# A helical minibinder against a fungal DUF5648 protein

The site on this DUF5648 domain-containing protein from the Strophariaceae poses a problem of mixed chemistry. Acidic side chains lie close to aromatic rings, small alanines and exposed backbone, so a partner must accommodate charge, hydrogen bonds and nonpolar surface together.

The target, possibly one domain of the protein, is: MKYTIPTLLISLILSCFSATCAPAPEVHDLSVERRTANTCGDPSTSEIYYEAFSPSRTAHLLQRHSAFVSDDSVLGEDFQIQAASFRAWRTQQTGTSPLYRLAAAGSPPPDYVFAVSTDANPSTVSGFATAPFIIGYVYATQICDSIPLYVVSVSSSRDHYYTVDADERDELVNDGWTDQGIAAYVLPVYTE

The 83-residue starting binder is: EVYFDDDDDDDSPKNSYRIILRDYAKKLKIKSDDSKPLSPEEVESIVEFLFSLNLDKETQRKLRKLLRYGKTISLNELEEALE

In silico complex, binder last:
């Protein structure tokens, strides 16, 4: 107690230097602004969604890595993960909508489509009424720096293919696939 | 101190991906017979690893084209896609 003054003075001097350089208002304001101004999902909490192919179905699917691994190892499914495709969220974020996987009738289903729902009901696509399932949450319109997820289809093998790469989309169209437009708006795999 | 860029001729991003792939394949204990078909589990691990490397757009497209229809592939075919 009798000789704590020098330590206290050193601490006060350091506090004074800190207080005069950039006082707490900046940190304080950032915390408040984040809570009240958040209109987009946080890209740092997004996850990679992969595209996989099932030889038995001759069909492509979109899902998270762990879900494909579980389906393959637990259920004996034949999904072959082939590329990271985009980033999205497992749970709803501000401004996001569910992306449904829909299956064509068959056992196993011979084709799948992925469609966003902007209401309380599963997406509907003619010919794809089986087993609607939410795979993740995406944007229904191009907001929050999102990019288009293009879809092409080919009737001969009853398949849909998804890509954020417009040049890949054009290559497939030149190869005889039909451009089906934009299925959703998503984040790029590499967000930095 | 002078650092030489002796590997400028070989220091393209694509050459770097091929070296990184070979090192990763050794960690997976994939045999030196690079023409042998990879198992589905080996392909899955390699794909996840490659896409962690922040690939350029052309390289991503080549890999997607190689894998699009689930054909059985070898390490040589993956290396060729990374050129």
């Amino acid at each position: 107690m009798k000789y704590t003054i020098p330590t206290l003075l050193i601490s006060l001097i350091l506090s004074c230097f800190s207080a005069t350089c950039a006082p707490a208002p900046e940190v304080h304001d950032l915390s408040v602004e984040r809570r009240t101004a958040n209109t987009c999902g946080d890209p740092s909490t997004s996850e990679i969604y992969y595209e996989a192919f099932s030889p038995s179905r001759t069909a492509h699917l979109l899902q998270r890595h762990s879900a494909f691994v579980s389906d393959d190892s637990v259920l004996g499914e034949d999904f072959q993960i082939q590329a990271a495709s985009f980033r999205a969220w497992r749970t709803q974020q501000t401004g996001t909508s569910p992306l449904y996987r829909l299956a064509a009738a068959g056992s196993p289903p011979p084709d799948y489509v992925f469609a966003v729902s902007t209401d309380a009901n599963p997406s509907t696509v003619s010919g794809f009424a089986t087993a609607p399932f939410i795979i993740g949450y995406v944007y229904a319109t191009q907001i929050c720096d999102s990019i288009p997820l293009y879809v092409v289809s080919v009737s001969s093998s009853r398949d849909h293919y998804y890509t954020v790469d417009a040049d890949e989309r054009d290559e497939l169209v030149n190869d005889g696939w039909t451009d089906q437009g934009i299925a959703a708006y998503v984040l790029p795999v590499y967000t930095e | 101190e002078v650092y030489f860029d002796d590997d400028d001729d070989d220091d393209s991003p694509k050459n770097s991906y091929r070296i990184i792939l070979r090192d990763y394949a050794k960690k997976l204990k994939i045999k030196s017979d690079d023409s042998k078909p990879l198992s589905p589990e080996e392909v899955e691990s390699i794909v996840e690893f490659l896409f962690s490397l922040n690939l350029d757009k052309e390289t991503q497209r080549k890999l997607r084209k190689l894998l699009r229809y689930g054909k059985t592939i070898s390490l040589n075919e993956l290396e060729e896609a990374l050129e």

The structures and binding effects described here are a model's predictions, and none has been measured. Each round mutates the best design so far and is compared with it.

## Helix 1 and the end of helix 2

Round 1 makes I20H, and per the model, binding moves upward relative to the starting design. Neither isoleucine nor histidine at this helix 1 position touches the target steadily, so contacts do not explain the gain. H20 is carried forward.

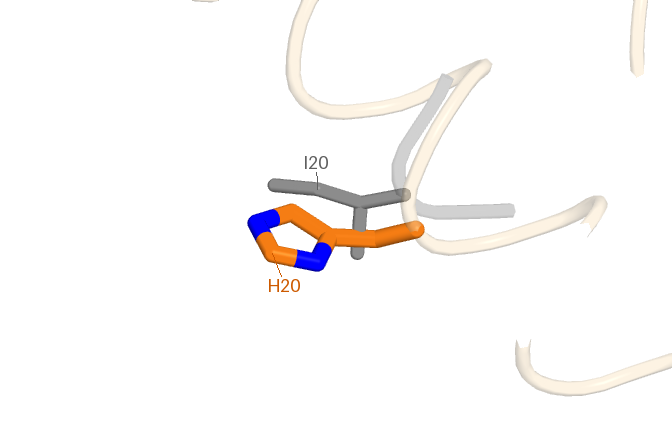
I20H, with no target residue close enough to draw; close-ups show old side chains in gray, new ones in orange and target residues in blue. Here and below, any dashes link polar atoms that lie close in one sampled model; the text follows the consensus of the predictions, so the two can differ.

In round 2, the F51W variant is predicted to bind about as well as the best design so far. Either ring rests on target A83 and A84, while the backbone hydrogen-bonds to target Y190. The larger indole apparently fits without adding anything, and F51 stays.

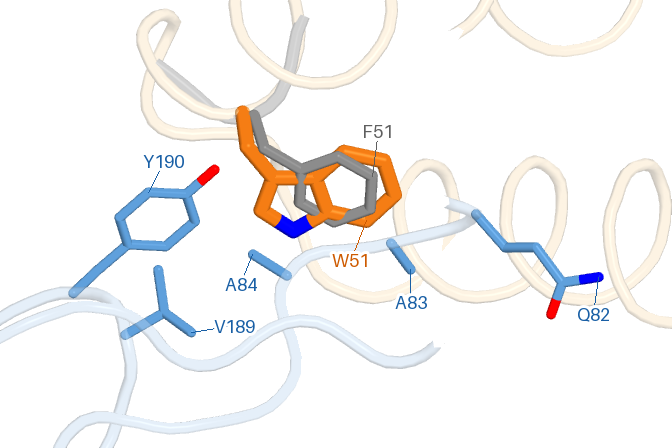
F51W beside target A83, A84 and Y190.

## Helix 3 and the loop beyond it

For R64M/G70M in round 3, predicted binding is much lower, and the model cannot place the binder reliably. R64 normally forms salt bridges with target E51 and E168 and hydrogen-bonds to Y161 and the Y162 backbone. Methionine cannot replace that network, but it may also crowd the loop at position 70, so the blame cannot be assigned.

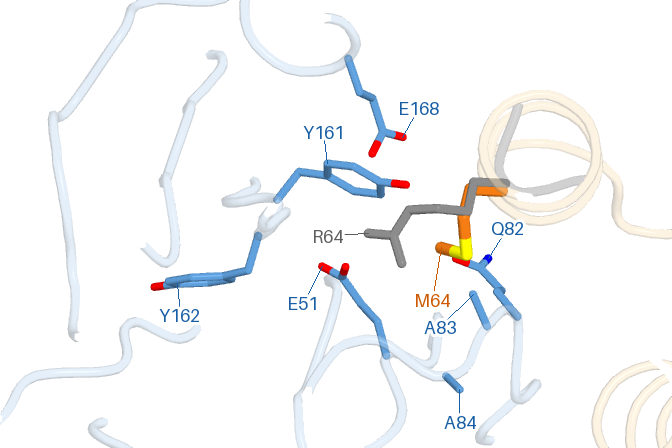
R64M, laid onto the earlier pose, among target E51, Y161, Y162 and E168.

In round 4, R61M/R68P pushes predicted binding sharply downward, again leaving the pose uncertain. The mutations remove the charges that pair R61 with target D165 and D167, and R68 with target E168. Proline may also distort the backbone through which R68 bonds to target H60 and Q82.

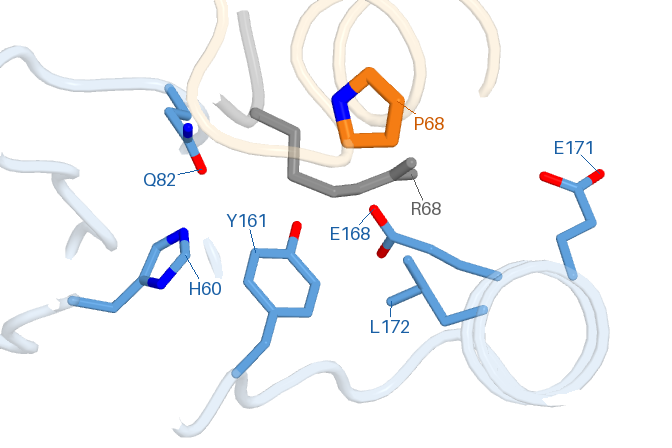
R68P near target H60, Q82, Y161 and E168.

The computed outcome of K27S/F51W in round 5 is no real change in binding. Position 27, in helix 1, has no lasting target contact as lysine or serine, and tryptophan again reproduces the contacts of F51. Neither mutation is kept.

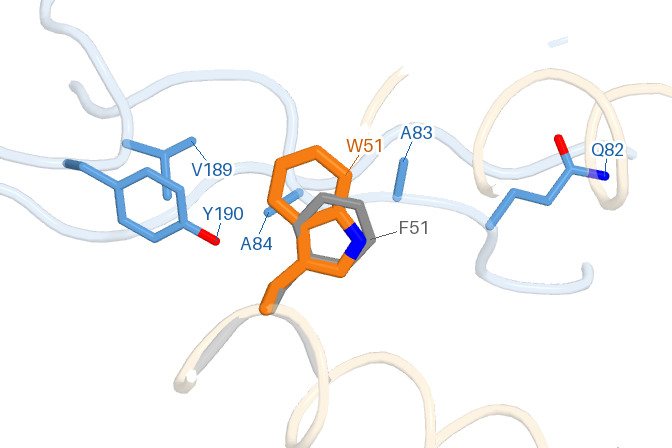
F51W with target Q82, A83, A84 and Y190.

Round 6 gives L67A/Y69T, probably a worse binder by the model's estimate. A67 preserves leucine's packing and backbone bond to target Q82, but T69 loses tyrosine's packing and hydrogen bond to target W177. R64 also lets go of target E51 and Y161. The missing ring is a plausible cause, though it is not isolated here.

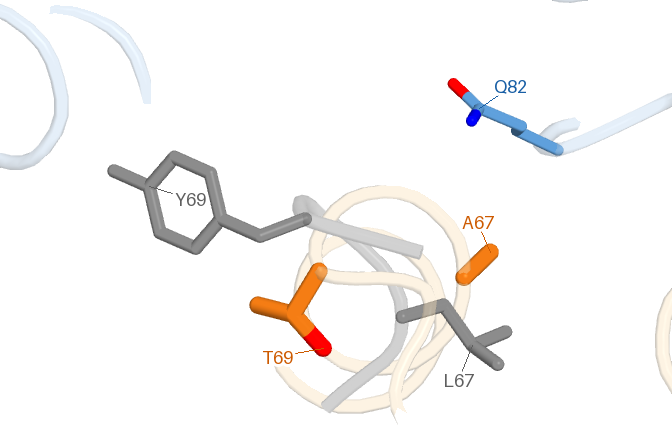
Y69T and L67A, with the old binder laid onto the new pose and target Q82 drawn.

Round 7 makes L67E alone, and modelled binding moves far downward, with no dependable pose. Leucine lies against target Q82, where its backbone also forms a hydrogen bond. A carboxylate there probably pays for shedding water without finding a positive partner.

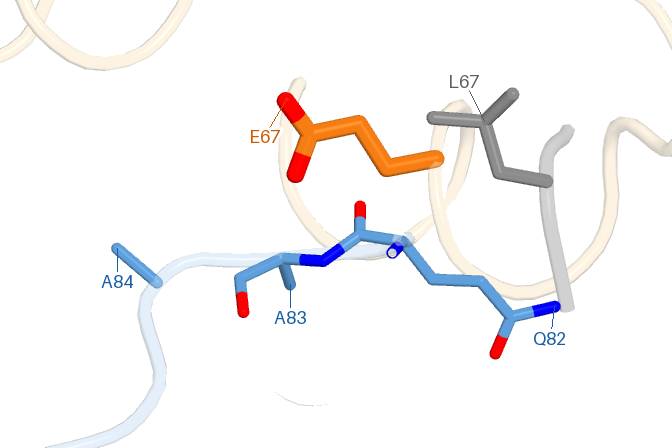
L67E beside target Q82, A83 and A84.

## The loops and the start of helix 2

According to the prediction in round 8, the S35D/E41K variant binds better than the best design so far. Neither loop position 35 nor helix 2 position 41 holds a steady target contact, before or after. Binder V47 gains packing on target Y50, but the cause of the improvement remains unclear. Both mutations are carried forward.

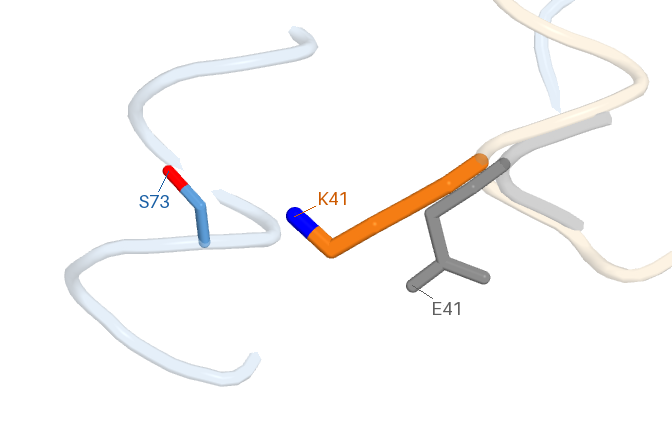
E41K near target S73.

For G70I in round 9, computed binding is much lower. Both residues only graze target F53, Q80 and Q82, and contacts shift around binder E44 and R61 without clearly explaining the drop. The loop may need a backbone shape that glycine adopts easily and branched isoleucine resists.

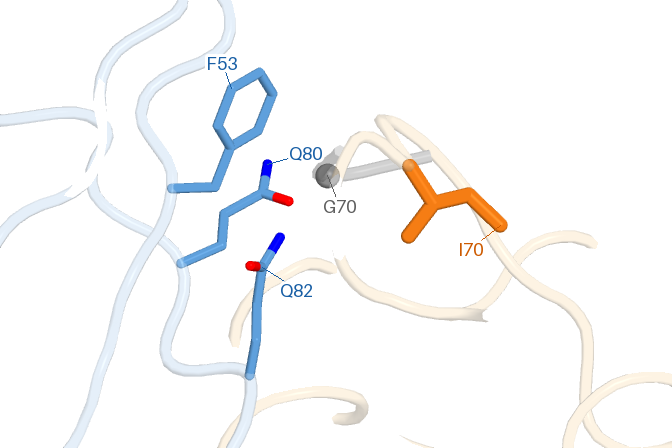
G70I near target F53, Q80 and Q82.

In round 10, N54P drives predicted binding steeply downward. Asparagine in this loop leans on target Y190, whereas proline scarcely reaches it. The backbone hydrogen bond to Y190 also passes from binder L55 to L53, suggesting that the rigid ring reshapes the loop.

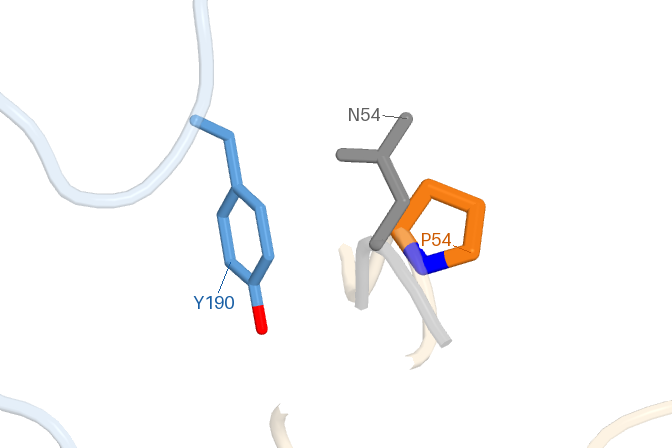
N54P beside target Y190.

The predicted outcome of E44R in round 11 is essentially unchanged binding. Arginine turns a like-charge encounter with target D72 into a salt bridge and keeps the contacts with target H65, V69 and I81, although binder V47 leaves target Y50. The new ion pair may do little more than repay its desolvation, and E44 stays.

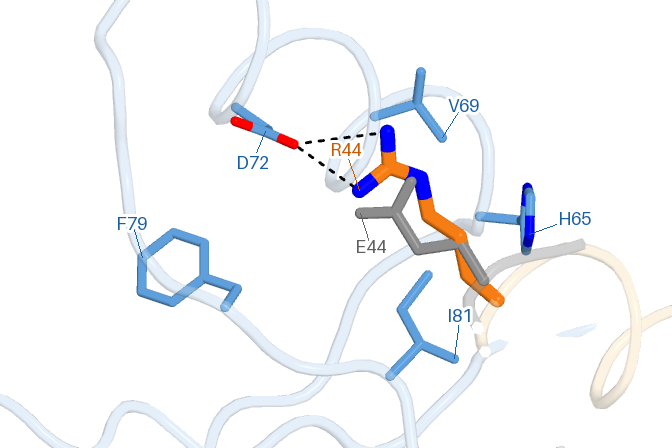
E44R among target H65, V69, D72 and I81.

## The adjoining faces of helices 2 and 3

Round 12 gives E48S/Q60Y, which the model expects to be a far worse binder. S48 adds a hydrogen bond to target H65 and touches target Y50, while Y60 trades glutamine's packing on target Y190 for a bond to the target's A84 backbone. Binder R64 and R68 lose contacts with target E168 and H60, respectively. The new bonds seem not to compensate, and either mutation could be responsible.

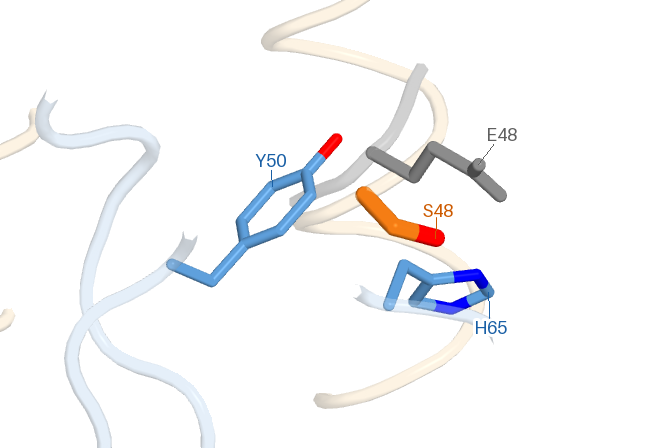
E48S beside target Y50 and H65.

Round 13 makes E44W/L67Y, and per the model, binding falls a long way. W44 adds packing on target D72 and a bond to the target's F79 backbone, and Y67 retains the contacts with target Q82. However, binder R64 loses its links to target E51, Y161 and Y162. The added bulk may nudge helix 3 out of position.

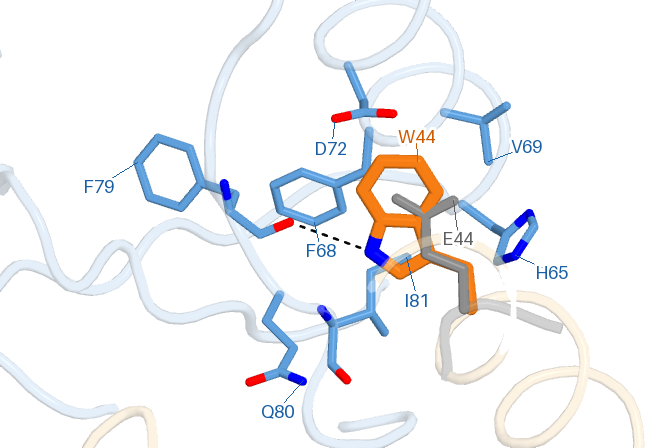
E44W among target H65, V69, D72, F79 and I81.

In round 14, the V47H variant is predicted to bind much worse, and its placement becomes uncertain. Valine on helix 2 packs against target Y50. A larger, polar imidazole probably fits poorly into that space.

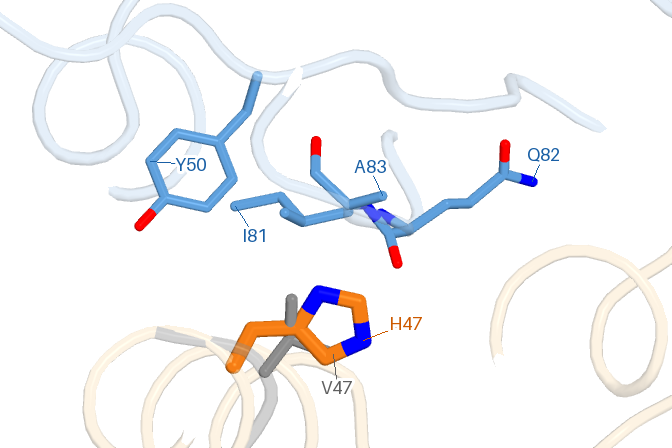
V47H, laid onto the earlier pose, near target Y50, I81, Q82 and A83.

For Y69R in round 15, modelled binding is far lower. Arginine finds no steady partner, so the packing and hydrogen bond to target W177 disappear, and binder R64 again releases target E51 and Y161. The parallel with threonine suggests that tyrosine helps seat the neighbouring helix.

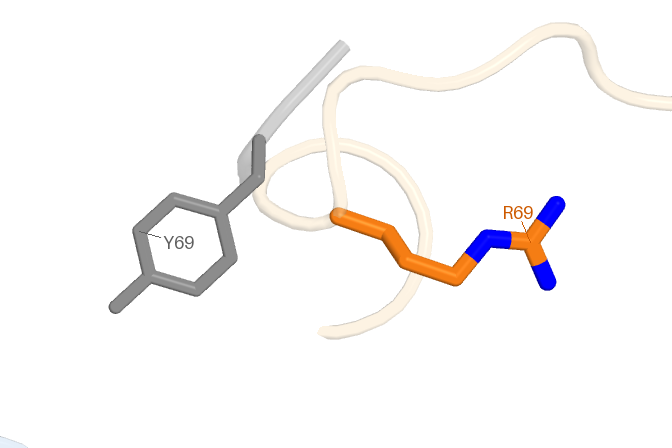
Y69R, with the old binder laid onto the new pose and no target residue close enough to draw.

In round 16, F51S/L55E sends predicted binding well downward, and no convincing complex emerges. Serine removes the ring covering target A83 and A84, while glutamate puts a charge on a loop residue whose backbone bonds to target Y190. Either could undermine this end of the interface.

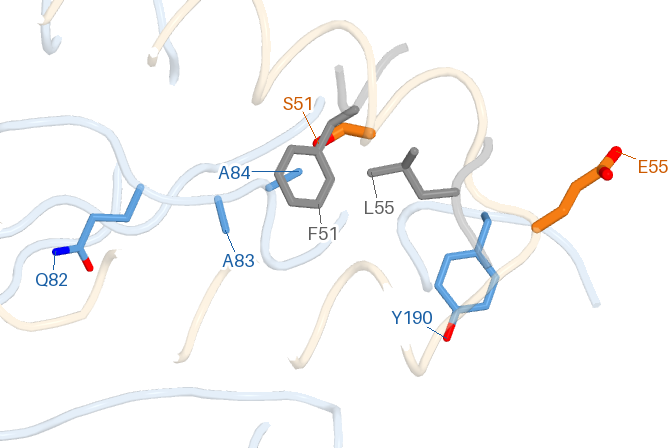
F51S and L55E near target A83, A84 and Y190.

The computed outcome of E48I/F51W in round 17 is a gain in binding. Glutamate packs only on target H65, whereas isoleucine spans H65 and Y50, and W51 keeps phenylalanine's contacts. Since F51W is neutral in earlier rounds, nonpolar packing by I48 is the likelier source, though the two may cooperate. Both are carried forward.

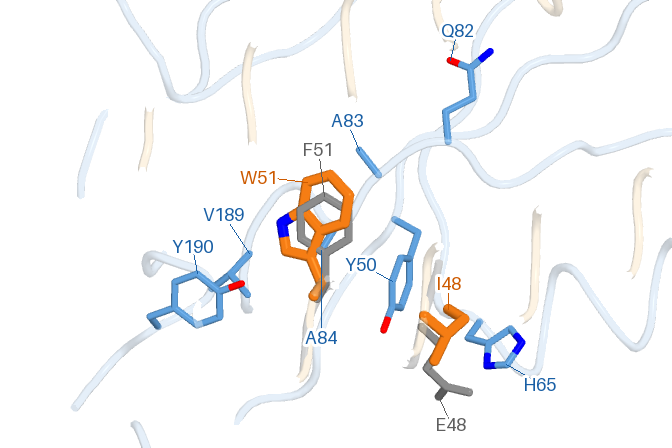
F51W and E48I with target Y50, H65, A83, A84 and Y190.

Round 18 gives L50I/R61I, probably a weaker binder according to the model. Position 50 loses its faint contact with target Y190, and I61 merely touches target D165, giving up the salt bridges to D165 and D167. Lost charge pairing is a reasonable explanation, though untested alone, and both mutations are dropped.

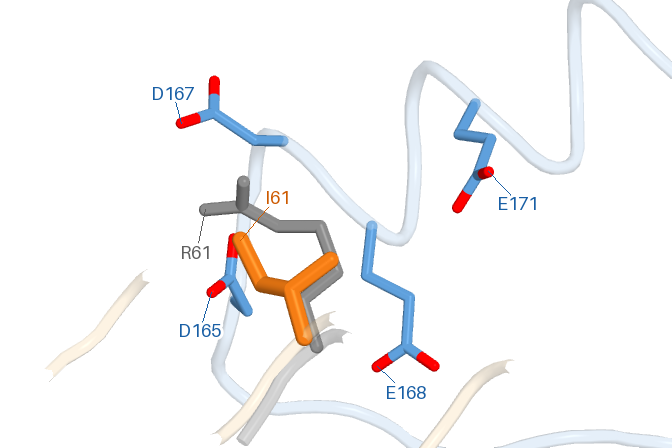
R61I among target D165, D167, E168 and E171.

## The whole interface

The best design comes from round 17 and carries I20H/S35D/E41K/E48I/F51W. It has a confidently modelled interface and is predicted to bind far better than the start.

Its sequence is: EVYFDDDDDDDSPKNSYRIHLRDYAKKLKIKSDDDKPLSPKEVESIVIFLWSLNLDKETQRKLRKLLRYGKTISLNELEEALE

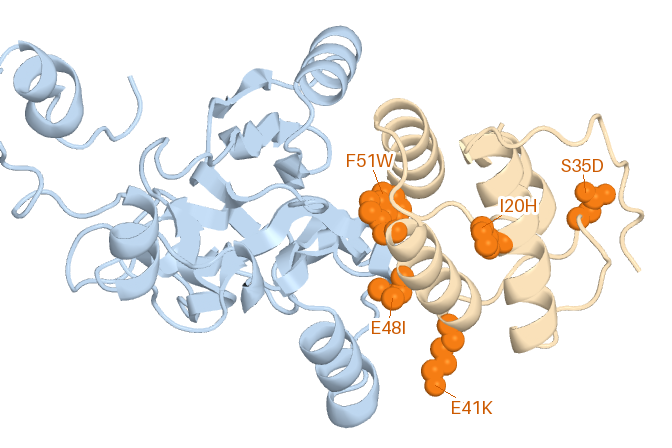
The final complex, with the target pale blue, the binder pale orange and side chains that differ from the start as orange spheres.

The predictions favor a basic helix 3, with binder R61, R64, K65 and R68 facing target D165, D167, E168 and E171, although none of these binder residues is tested alone. Beside them, the preferred residues are leucine at 67 against target Q82, tyrosine at 69 against target W177, and glycine at 70.

On helix 2, the model favors compact valine at 47, isoleucine at 48 against target Y50 and H65, and either phenylalanine or tryptophan at 51 over target A83 and A84. Position 44 accepts glutamate or arginine, and the loop at N54 and L55 should keep its hold on target Y190. The changes to avoid are proline at 54, bulk at 70, histidine at 47, a negative charge at 67, and anything that costs the Y69 ring or loosens the network around R64.